Biochemist: The target is a bacterial YdhG-like domain-containing protein: MRPKPPKTPDDYVELQQGWVRHYVEYLREHVQAAAAVTETLMWGHLVYLSDGPVLLIRAEGKRVLFAFWRGKRLQEVAPTLRPVGNYEMATIEIHEGQLPSPAVIESLVSRAVLLNKQLGNPQDVS

The starting nanobody, numbered sequentially along its chain, is: EVQLVESGGGLVQAGGSLRLSCVASGITLSEFALAWYRQPPGNERDWVATIIDGDPDYADSVKGRFTVSRDNAKNTLYLQMNSLEPEDTATYYCWDFEHGIWGQGTLVTVSS

A model of the two together, with the target as the first chain:
Amino acid sequence: MRPKPPKTPDDYVELQQGWVRHYVEYLREHVQAAAAVTETLMWGHLVYLSDGPVLLIRAEGKRVLFAFWRGKRLQEVAPTLRPVGNYEMATIEIHEGQLPSPAVIESLVSRAVLLNKQLGNPQDVS
Amino acid sequence: EVQLVESGGGLVQAGGSLRLSCVASGITLSEFALAWYRQPPGNERDWVATIIDGDPDYADSVKGRFTVSRDNAKNTLYLQMNSLEPEDTATYYCWDFEHGIWGQGTLVTVSS
């Protein structure tokens, strides 16, 4: 029988291995240090909420996705943000050796939280 | 006007297969992140499968049996379900990460 799927953010991180686990732990630490966000496990990924979704962290075998719902507005902070999806999402595609600095992470997160406060839930499309 | 509509559910014997569809209207399905969930009778919604940035992932209980895919030209997300078991009985919902919307659901009943 296969192990039960993770139910908590801690369980999700515990399933990761090698450099991927280290990077996810590092990102978690600095995201939560940067702003008052609610960390949850949604859709099999770490999701951070503040007035709606702010960002997600997804561990894959050879990359970690660090994606922001309003990431297009954050590209001057992190030019590595690649626009994705249909609206304002952008992701940093993190490979081994490419971890953003704590200062960059904190700037991204604090700005993203402020954008949700100013503009509302990014999922409110009408 | 804006909605996701699931279809393809029905009654099937254990070991059978079904293909679920989720068609969006009023919006274009997210090119980045989409998911399938299911709600067994009397229980909470459980995650089934996600496709993010072209990379699918699955709950362990369905891995190897279910396949998520999309057809952008038809604005449709699919879930191919093989080797169905009675434990797969549930209402299946699609979810769009960017729009934050659910479909109305399609019922799948797997009999032994």

Structural biologist: All structures and binding effects here are computed, not measured.

Biochemist: What does Asp53Trp do in CDR2?

Structural biologist: It is predicted to impair binding severely. Asp53 forms salt bridges with target Arg63 and Arg82, whereas tryptophan yields no reliable pose. A bulky, neutral ring probably suits this charged spot poorly.

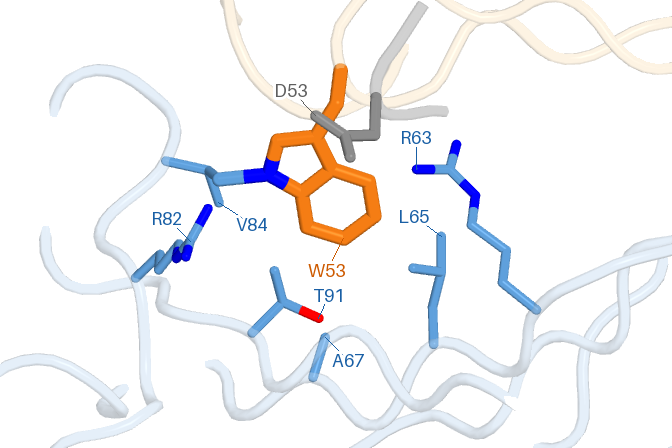
Asp53Trp near target Arg63 and Arg82, with the old side chain gray, the new one orange and target residues blue. Only one of the repeated predictions is pictured each time, with dashes for its possible hydrogen bonds; only those that persist from model to model count as bonds in the text.

Biochemist: And Phe97Met, in CDR3?

Structural biologist: That comes out ahead in the prediction and becomes the parent. Both residues lie against target Trp43 and His45, but flexible methionine may fit better. A backbone hydrogen bond to target Trp69 goes, and CDR1 trades bonds to target Asn86 for contacts with Tyr87 and Val125.

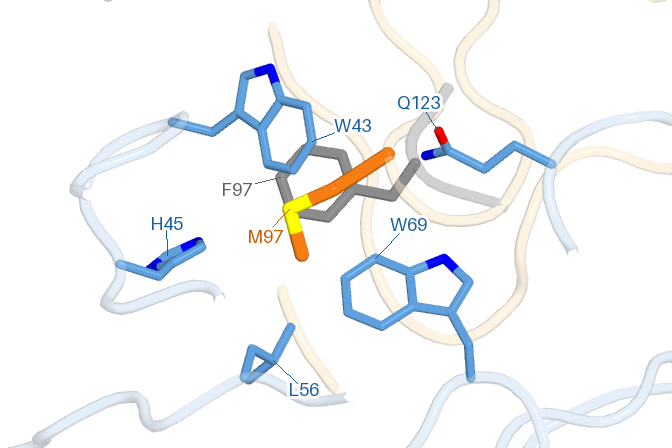
Phe97Met with target Trp43, His45 and Trp69.

Biochemist: How does Phe32Gln fare in CDR1?

Structural biologist: It is predicted to bind more weakly. Phe32 rests on a largely hydrophobic target patch including Ala67, Val84 and Met89. Polar glutamine only grazes target Gly85 and Asn86, and the pose shifts, suggesting the ring anchors this parent.

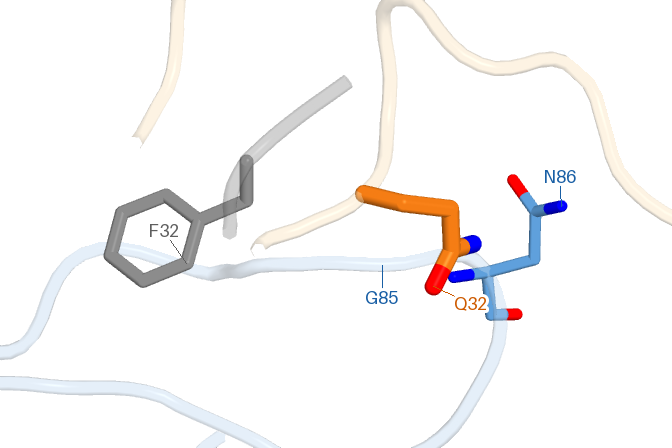
Phe32Gln by target Gly85 and Asn86, with the old binder overlaid on the new pose.

Biochemist: What about Ile27Met + His99Ile, in CDR1 and CDR3?

Structural biologist: The pair is computed to be favorable and is carried forward. Residue 27 loses its contact with target Val125, while Ile99 replaces histidine against target Tyr87 and Val125, plausible partners for a nonpolar side chain. CDR1 also regains backbone bonds to target Asn86. This design alone cannot apportion credit.

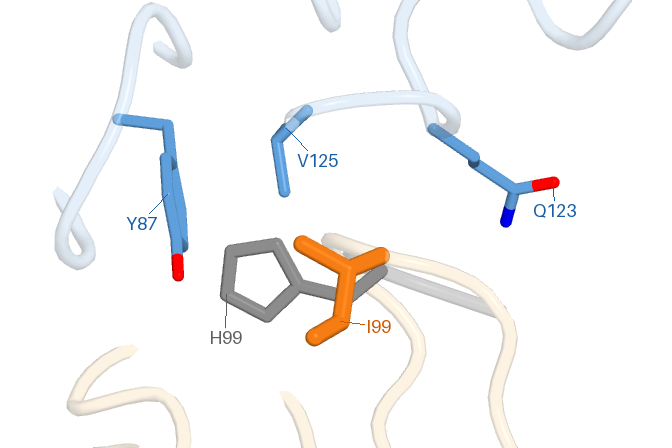
His99Ile with target Tyr87 and Val125.

Biochemist: And Phe32Gln + Asp57Glu?

Structural biologist: This falls far behind in the prediction. Of the hydrophobic patch, Gln32 retains only target Val84. In CDR2, Asp57 scarcely reaches the target, but the longer Glu57 meets the like charge of target Glu60. The pose shifts, and both substitutions may contribute.

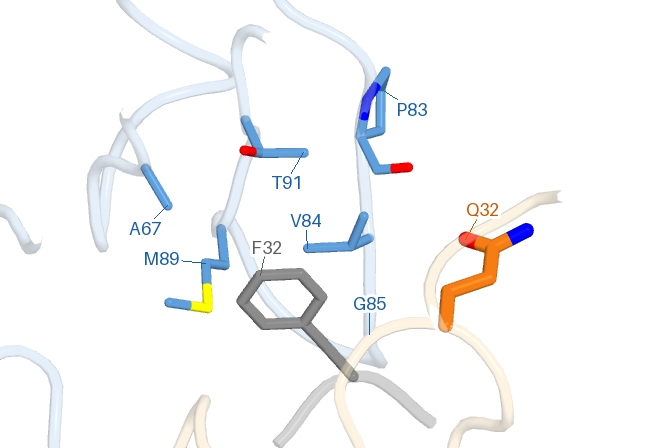
Phe32Gln near target Ala67, Val84 and Met89.

Biochemist: What happens with Ile99Val + Gly100Pro in CDR3?

Structural biologist: Predicted binding is essentially unchanged, so the parent stays. Valine preserves the contacts with target Tyr87 and Val125. Proline leans on target Gln123, which glycine only brushes, while binder Glu98 loses a backbone bond to target Trp69.

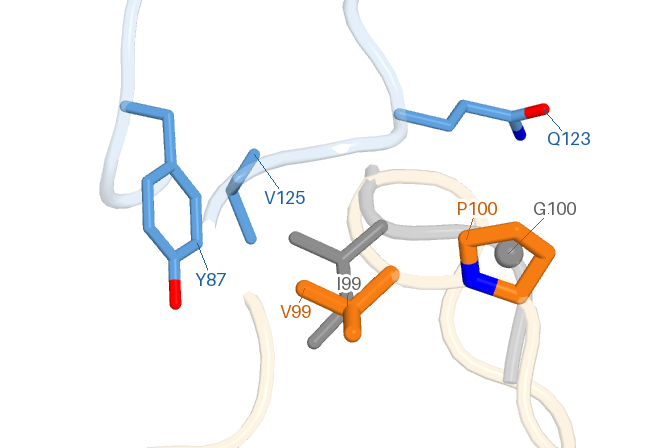
Ile99Val + Gly100Pro with target Tyr87, Gln123 and Val125.

Biochemist: How about Ile52Leu + Ile99Asp?

Structural biologist: They are computed to be unfavorable. In CDR2, Leu52 keeps target His45 and Arg58 and adds Leu65, but loses the backbone bond to Arg58. Asp99 largely lets go of target Tyr87 and Val125, perhaps because a short carboxylate covers them poorly.

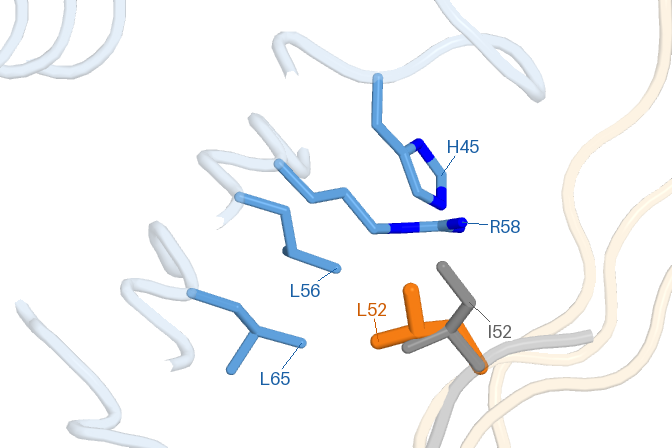
Ile52Leu with target His45, Arg58 and Leu65.

Biochemist: And Asp53Gln + Met97Trp?

Structural biologist: They are predicted to impair binding greatly, and no trustworthy pose emerges. Glutamine lacks the charge that pairs with target Arg63 and Arg82, and tryptophan may crowd methionine's place against target Trp43 and His45. Either could be responsible.

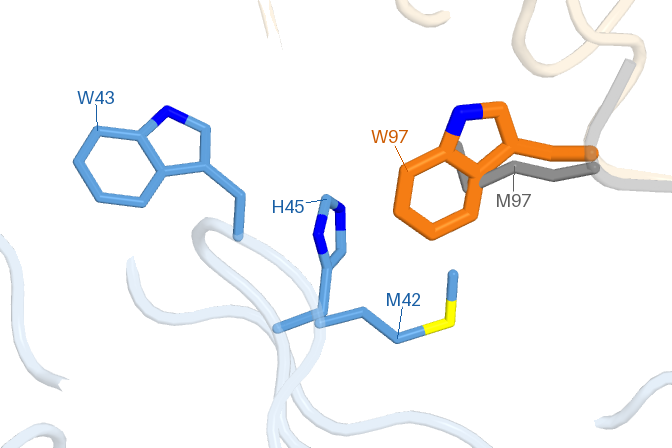
Met97Trp near target Met42, Trp43 and His45.

Biochemist: What of Thr50Arg + Ile99Leu?

Structural biologist: The design comes out behind in the prediction. In CDR2, Arg50 keeps threonine's hydrogen bond to the target Trp43 backbone and adds one to His45, but brings positive charge near target Arg58. Leu99 keeps isoleucine's partners, so repulsion is a plausible, though unisolated, cause.

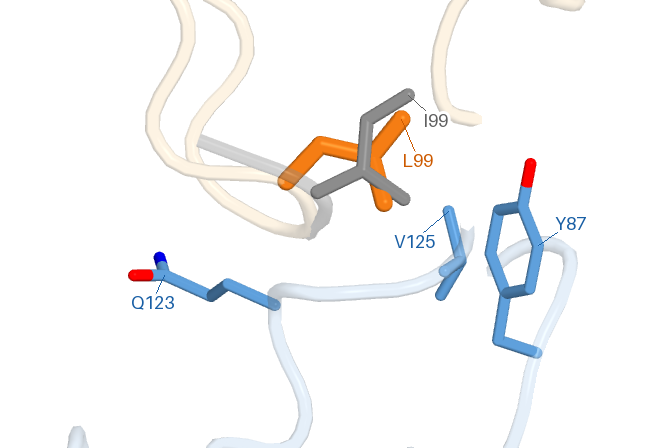
Ile99Leu with target Tyr87 and Val125.

Biochemist: And Ile99Arg alone?

Structural biologist: It is computed to be about neutral and is not kept. Arginine still lies along target Tyr87 and Val125 and adds a hydrogen bond to Tyr87. Its long hydrocarbon stem may stand in for isoleucine.

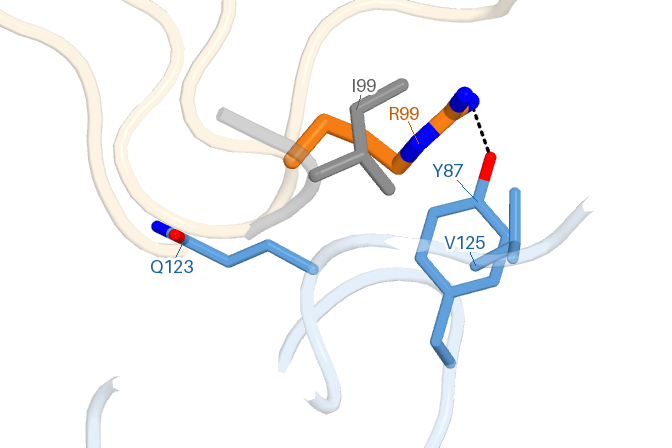
Ile99Arg with target Tyr87 and Val125.

Biochemist: What does Phe32Gln do alone on this parent?

Structural biologist: It is predicted to impair binding. Glutamine hydrogen bonds to the target Asn86 backbone but abandons the hydrophobic patch. The pose shifts, and binder Ile52 loses its packing against target His45 and Arg58. The new bond apparently cannot compensate.

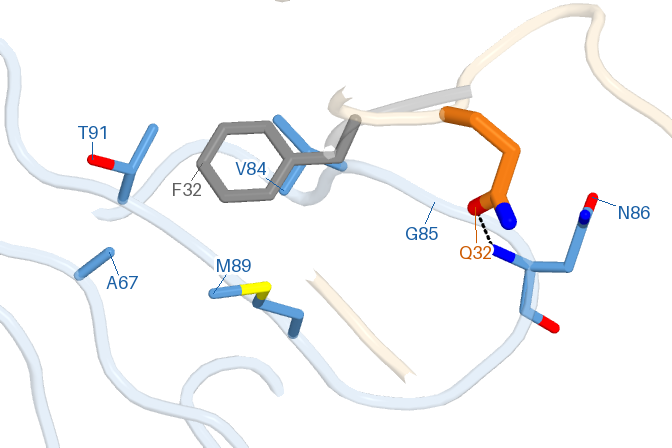
Phe32Gln with target Val84, Asn86 and Met89.

Biochemist: And the reversion Met27Ile?

Structural biologist: The prediction stays level, and the parent is retained. Methionine has no consistent target contact, and isoleucine merely skims target Tyr87. That suggests His99Ile supplied the earlier pair's gain.

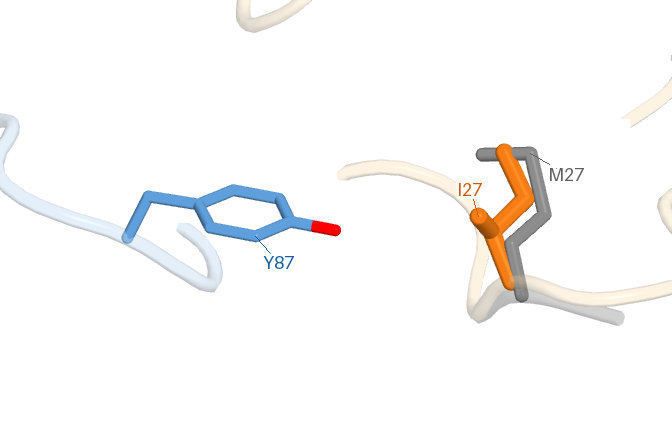
Met27Ile beside target Tyr87.

Biochemist: How do Ile52Leu + Met97Phe fare?

Structural biologist: The design is predicted to bind more weakly. Both residues lose contact with target His45, and Leu52 again gains target Leu65 while losing the backbone bond to Arg58. This fits the earlier preference for Met97, though leucine may share the cost.

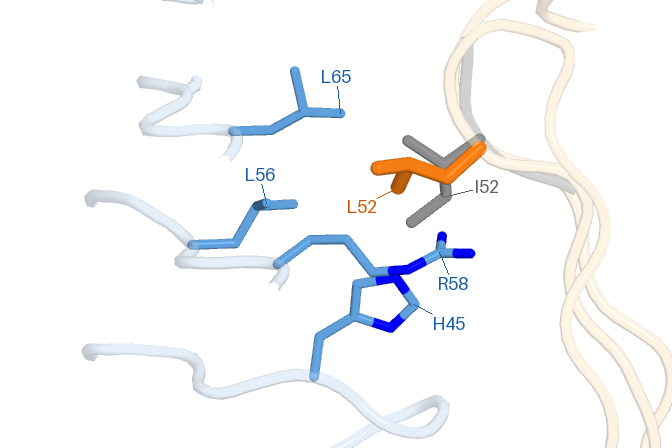
Ile52Leu with target His45, Arg58 and Leu65.

Biochemist: What about Met27Ile + Asp55Ser?

Structural biologist: They are predicted to improve binding, making this the parent. In CDR2, Asp55 forms a salt bridge with target Arg58 but sits against the like-charged target Glu60. Serine gives up the bridge, keeps the backbone bond to Arg58 and hydrogen bonds to Glu60. Since Met27Ile alone is neutral, relieving that repulsion probably explains the gain.

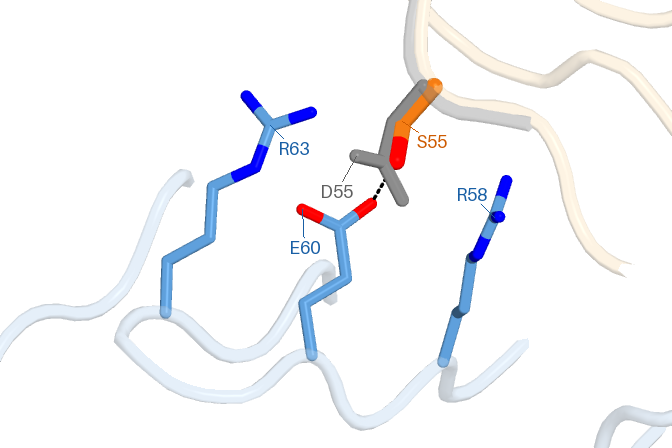
Asp55Ser with target Arg58 and Glu60.

Biochemist: And Thr28Ser + Glu31Gln, both in CDR1?

Structural biologist: These are computed to be unfavorable. Ser28 keeps the backbone bond to target Asn86, and residue 31 remains marginal beside target Gly85. Binder Leu29 loses its bond to Asn86, but other contacts appear, so the cause is unclear.

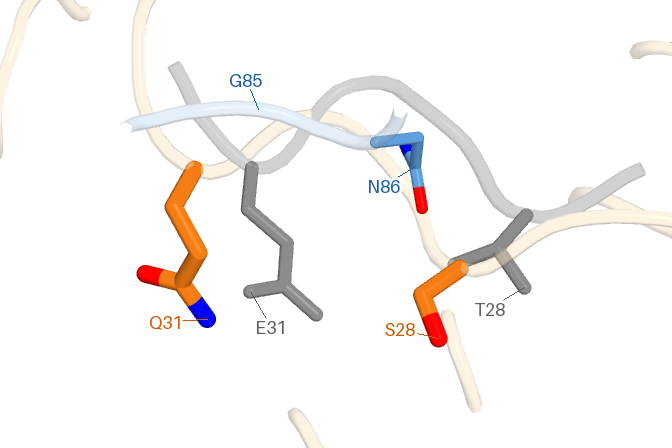
Thr28Ser + Glu31Gln with target Gly85 and Asn86.

Biochemist: What follows from Asp53Phe + Ile99Phe?

Structural biologist: That design is predicted to bind far more weakly. Phe53 trades the salt bridges with target Arg63 and Arg82 for packing on target Leu65, Val84 and Thr91, probably a poor exchange. Phe99 keeps isoleucine's partners and adds target Asn86.

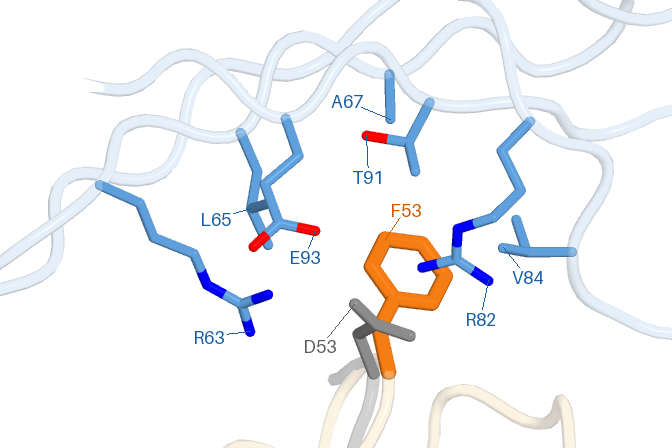
Asp53Phe with target Arg63, Leu65, Arg82 and Val84.

Biochemist: And Ile99Phe by itself?

Structural biologist: It comes out behind in the prediction, though less so than the pair, which implicates Asp53Phe in the larger drop. The ring keeps target Tyr87 and Val125 and adds Asn86, so the contacts don't explain this loss.

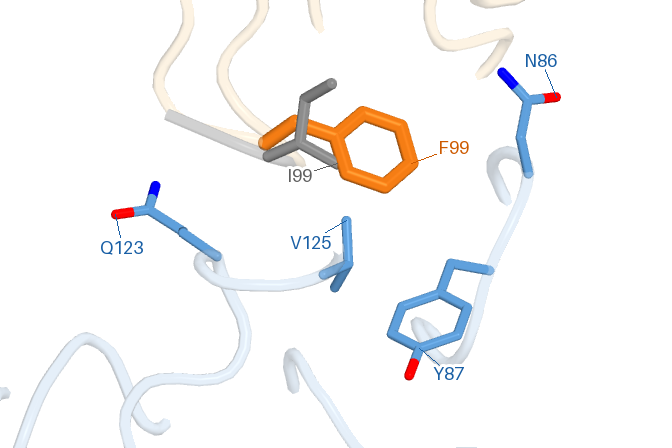
Ile99Phe with target Asn86, Tyr87 and Val125.

Biochemist: How about Phe32Lys + Thr50Ser?

Structural biologist: The combination is computed to be strongly unfavorable. Charged Lys32 all but leaves the hydrophobic patch, and Ser50 loses threonine's hydrogen bond to the target Trp43 backbone. Two supports seem to go at once.

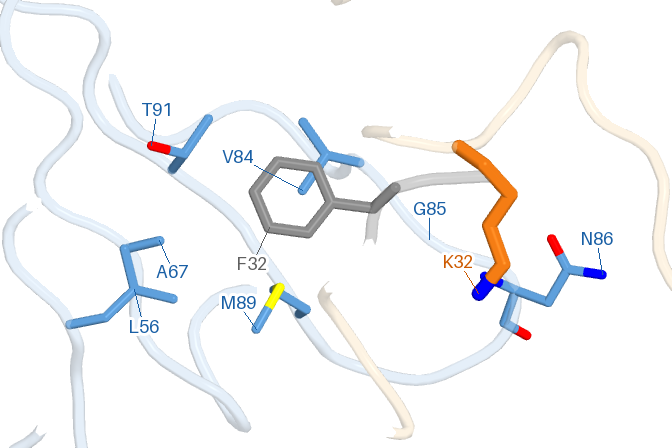
Phe32Lys near target Val84, Gly85 and Met89.

Biochemist: And Phe32Gln + Trp95Ala?

Structural biologist: This design is predicted to bind more tightly and is kept. Gln32 leaves the hydrophobic patch but settles against target Asn86, hydrogen bonding to both its backbone and side chain. In CDR3, Ala95 still contacts target Trp43, as tryptophan does. Removing that bulk may let the loops settle in a way that suits glutamine. However, Trp95Ala is never tried alone, and this parent differs from those in which Phe32Gln falls behind.

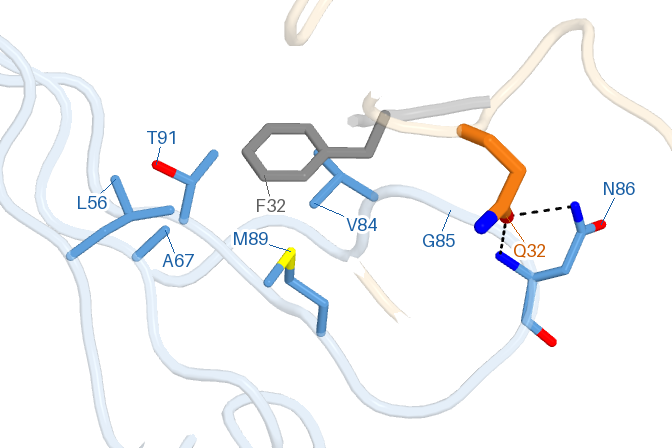
Phe32Gln with target Val84, Gly85, Asn86 and Met89.

Biochemist: Which design is best overall?

Structural biologist: That last one, which comes out far ahead of the start in the prediction, with a confidently modelled interface. It carries Phe32Gln + Asp55Ser + Trp95Ala + Phe97Met + His99Ile, with residue 27 back to isoleucine.

Its sequence is: EVQLVESGGGLVQAGGSLRLSCVASGITLSEQALAWYRQPPGNERDWVATIIDGSPDYADSVKGRFTVSRDNAKNTLYLQMNSLEPEDTATYYCADMEIGIWGQGTLVTVSS

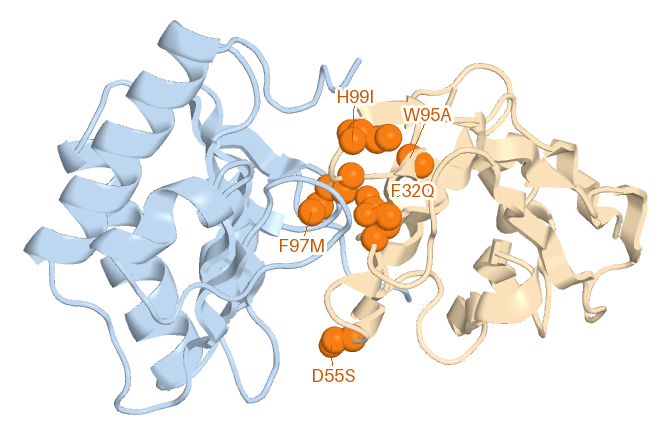
The final complex, with the target pale blue, the binder pale orange and side chains differing from the start as orange spheres.

Biochemist: So what does this target want from a binder?

Structural biologist: The predictions favor surrounding target Trp43, here with binder Tyr37, Trp47, Ala95, Trp102 and a flexible Met97, while Thr50 hydrogen bonds to its backbone. In CDR2, they favor negative Asp53 facing target Arg63 and Arg82, Ile52 against target His45 and Arg58, and a small, neutral hydrogen bonder at 55 beside target Glu60.

Binder Glu98 bonds to the target backbone from Asn86 to Met89. Position 99 suits isoleucine against target Tyr87 and Val125, with valine and arginine apparently tolerated, but phenylalanine disfavored. Position 32 depends on context: phenylalanine on the hydrophobic patch is favored with Trp95, and glutamine on target Asn86 comes out ahead only alongside Ala95.

The predictions argue against removing the charge at 53 and, less certainly because those substitutions come paired, against aromatic rings at 97, arginine at 50 near target Arg58, and acidic side chains crowding target Glu60.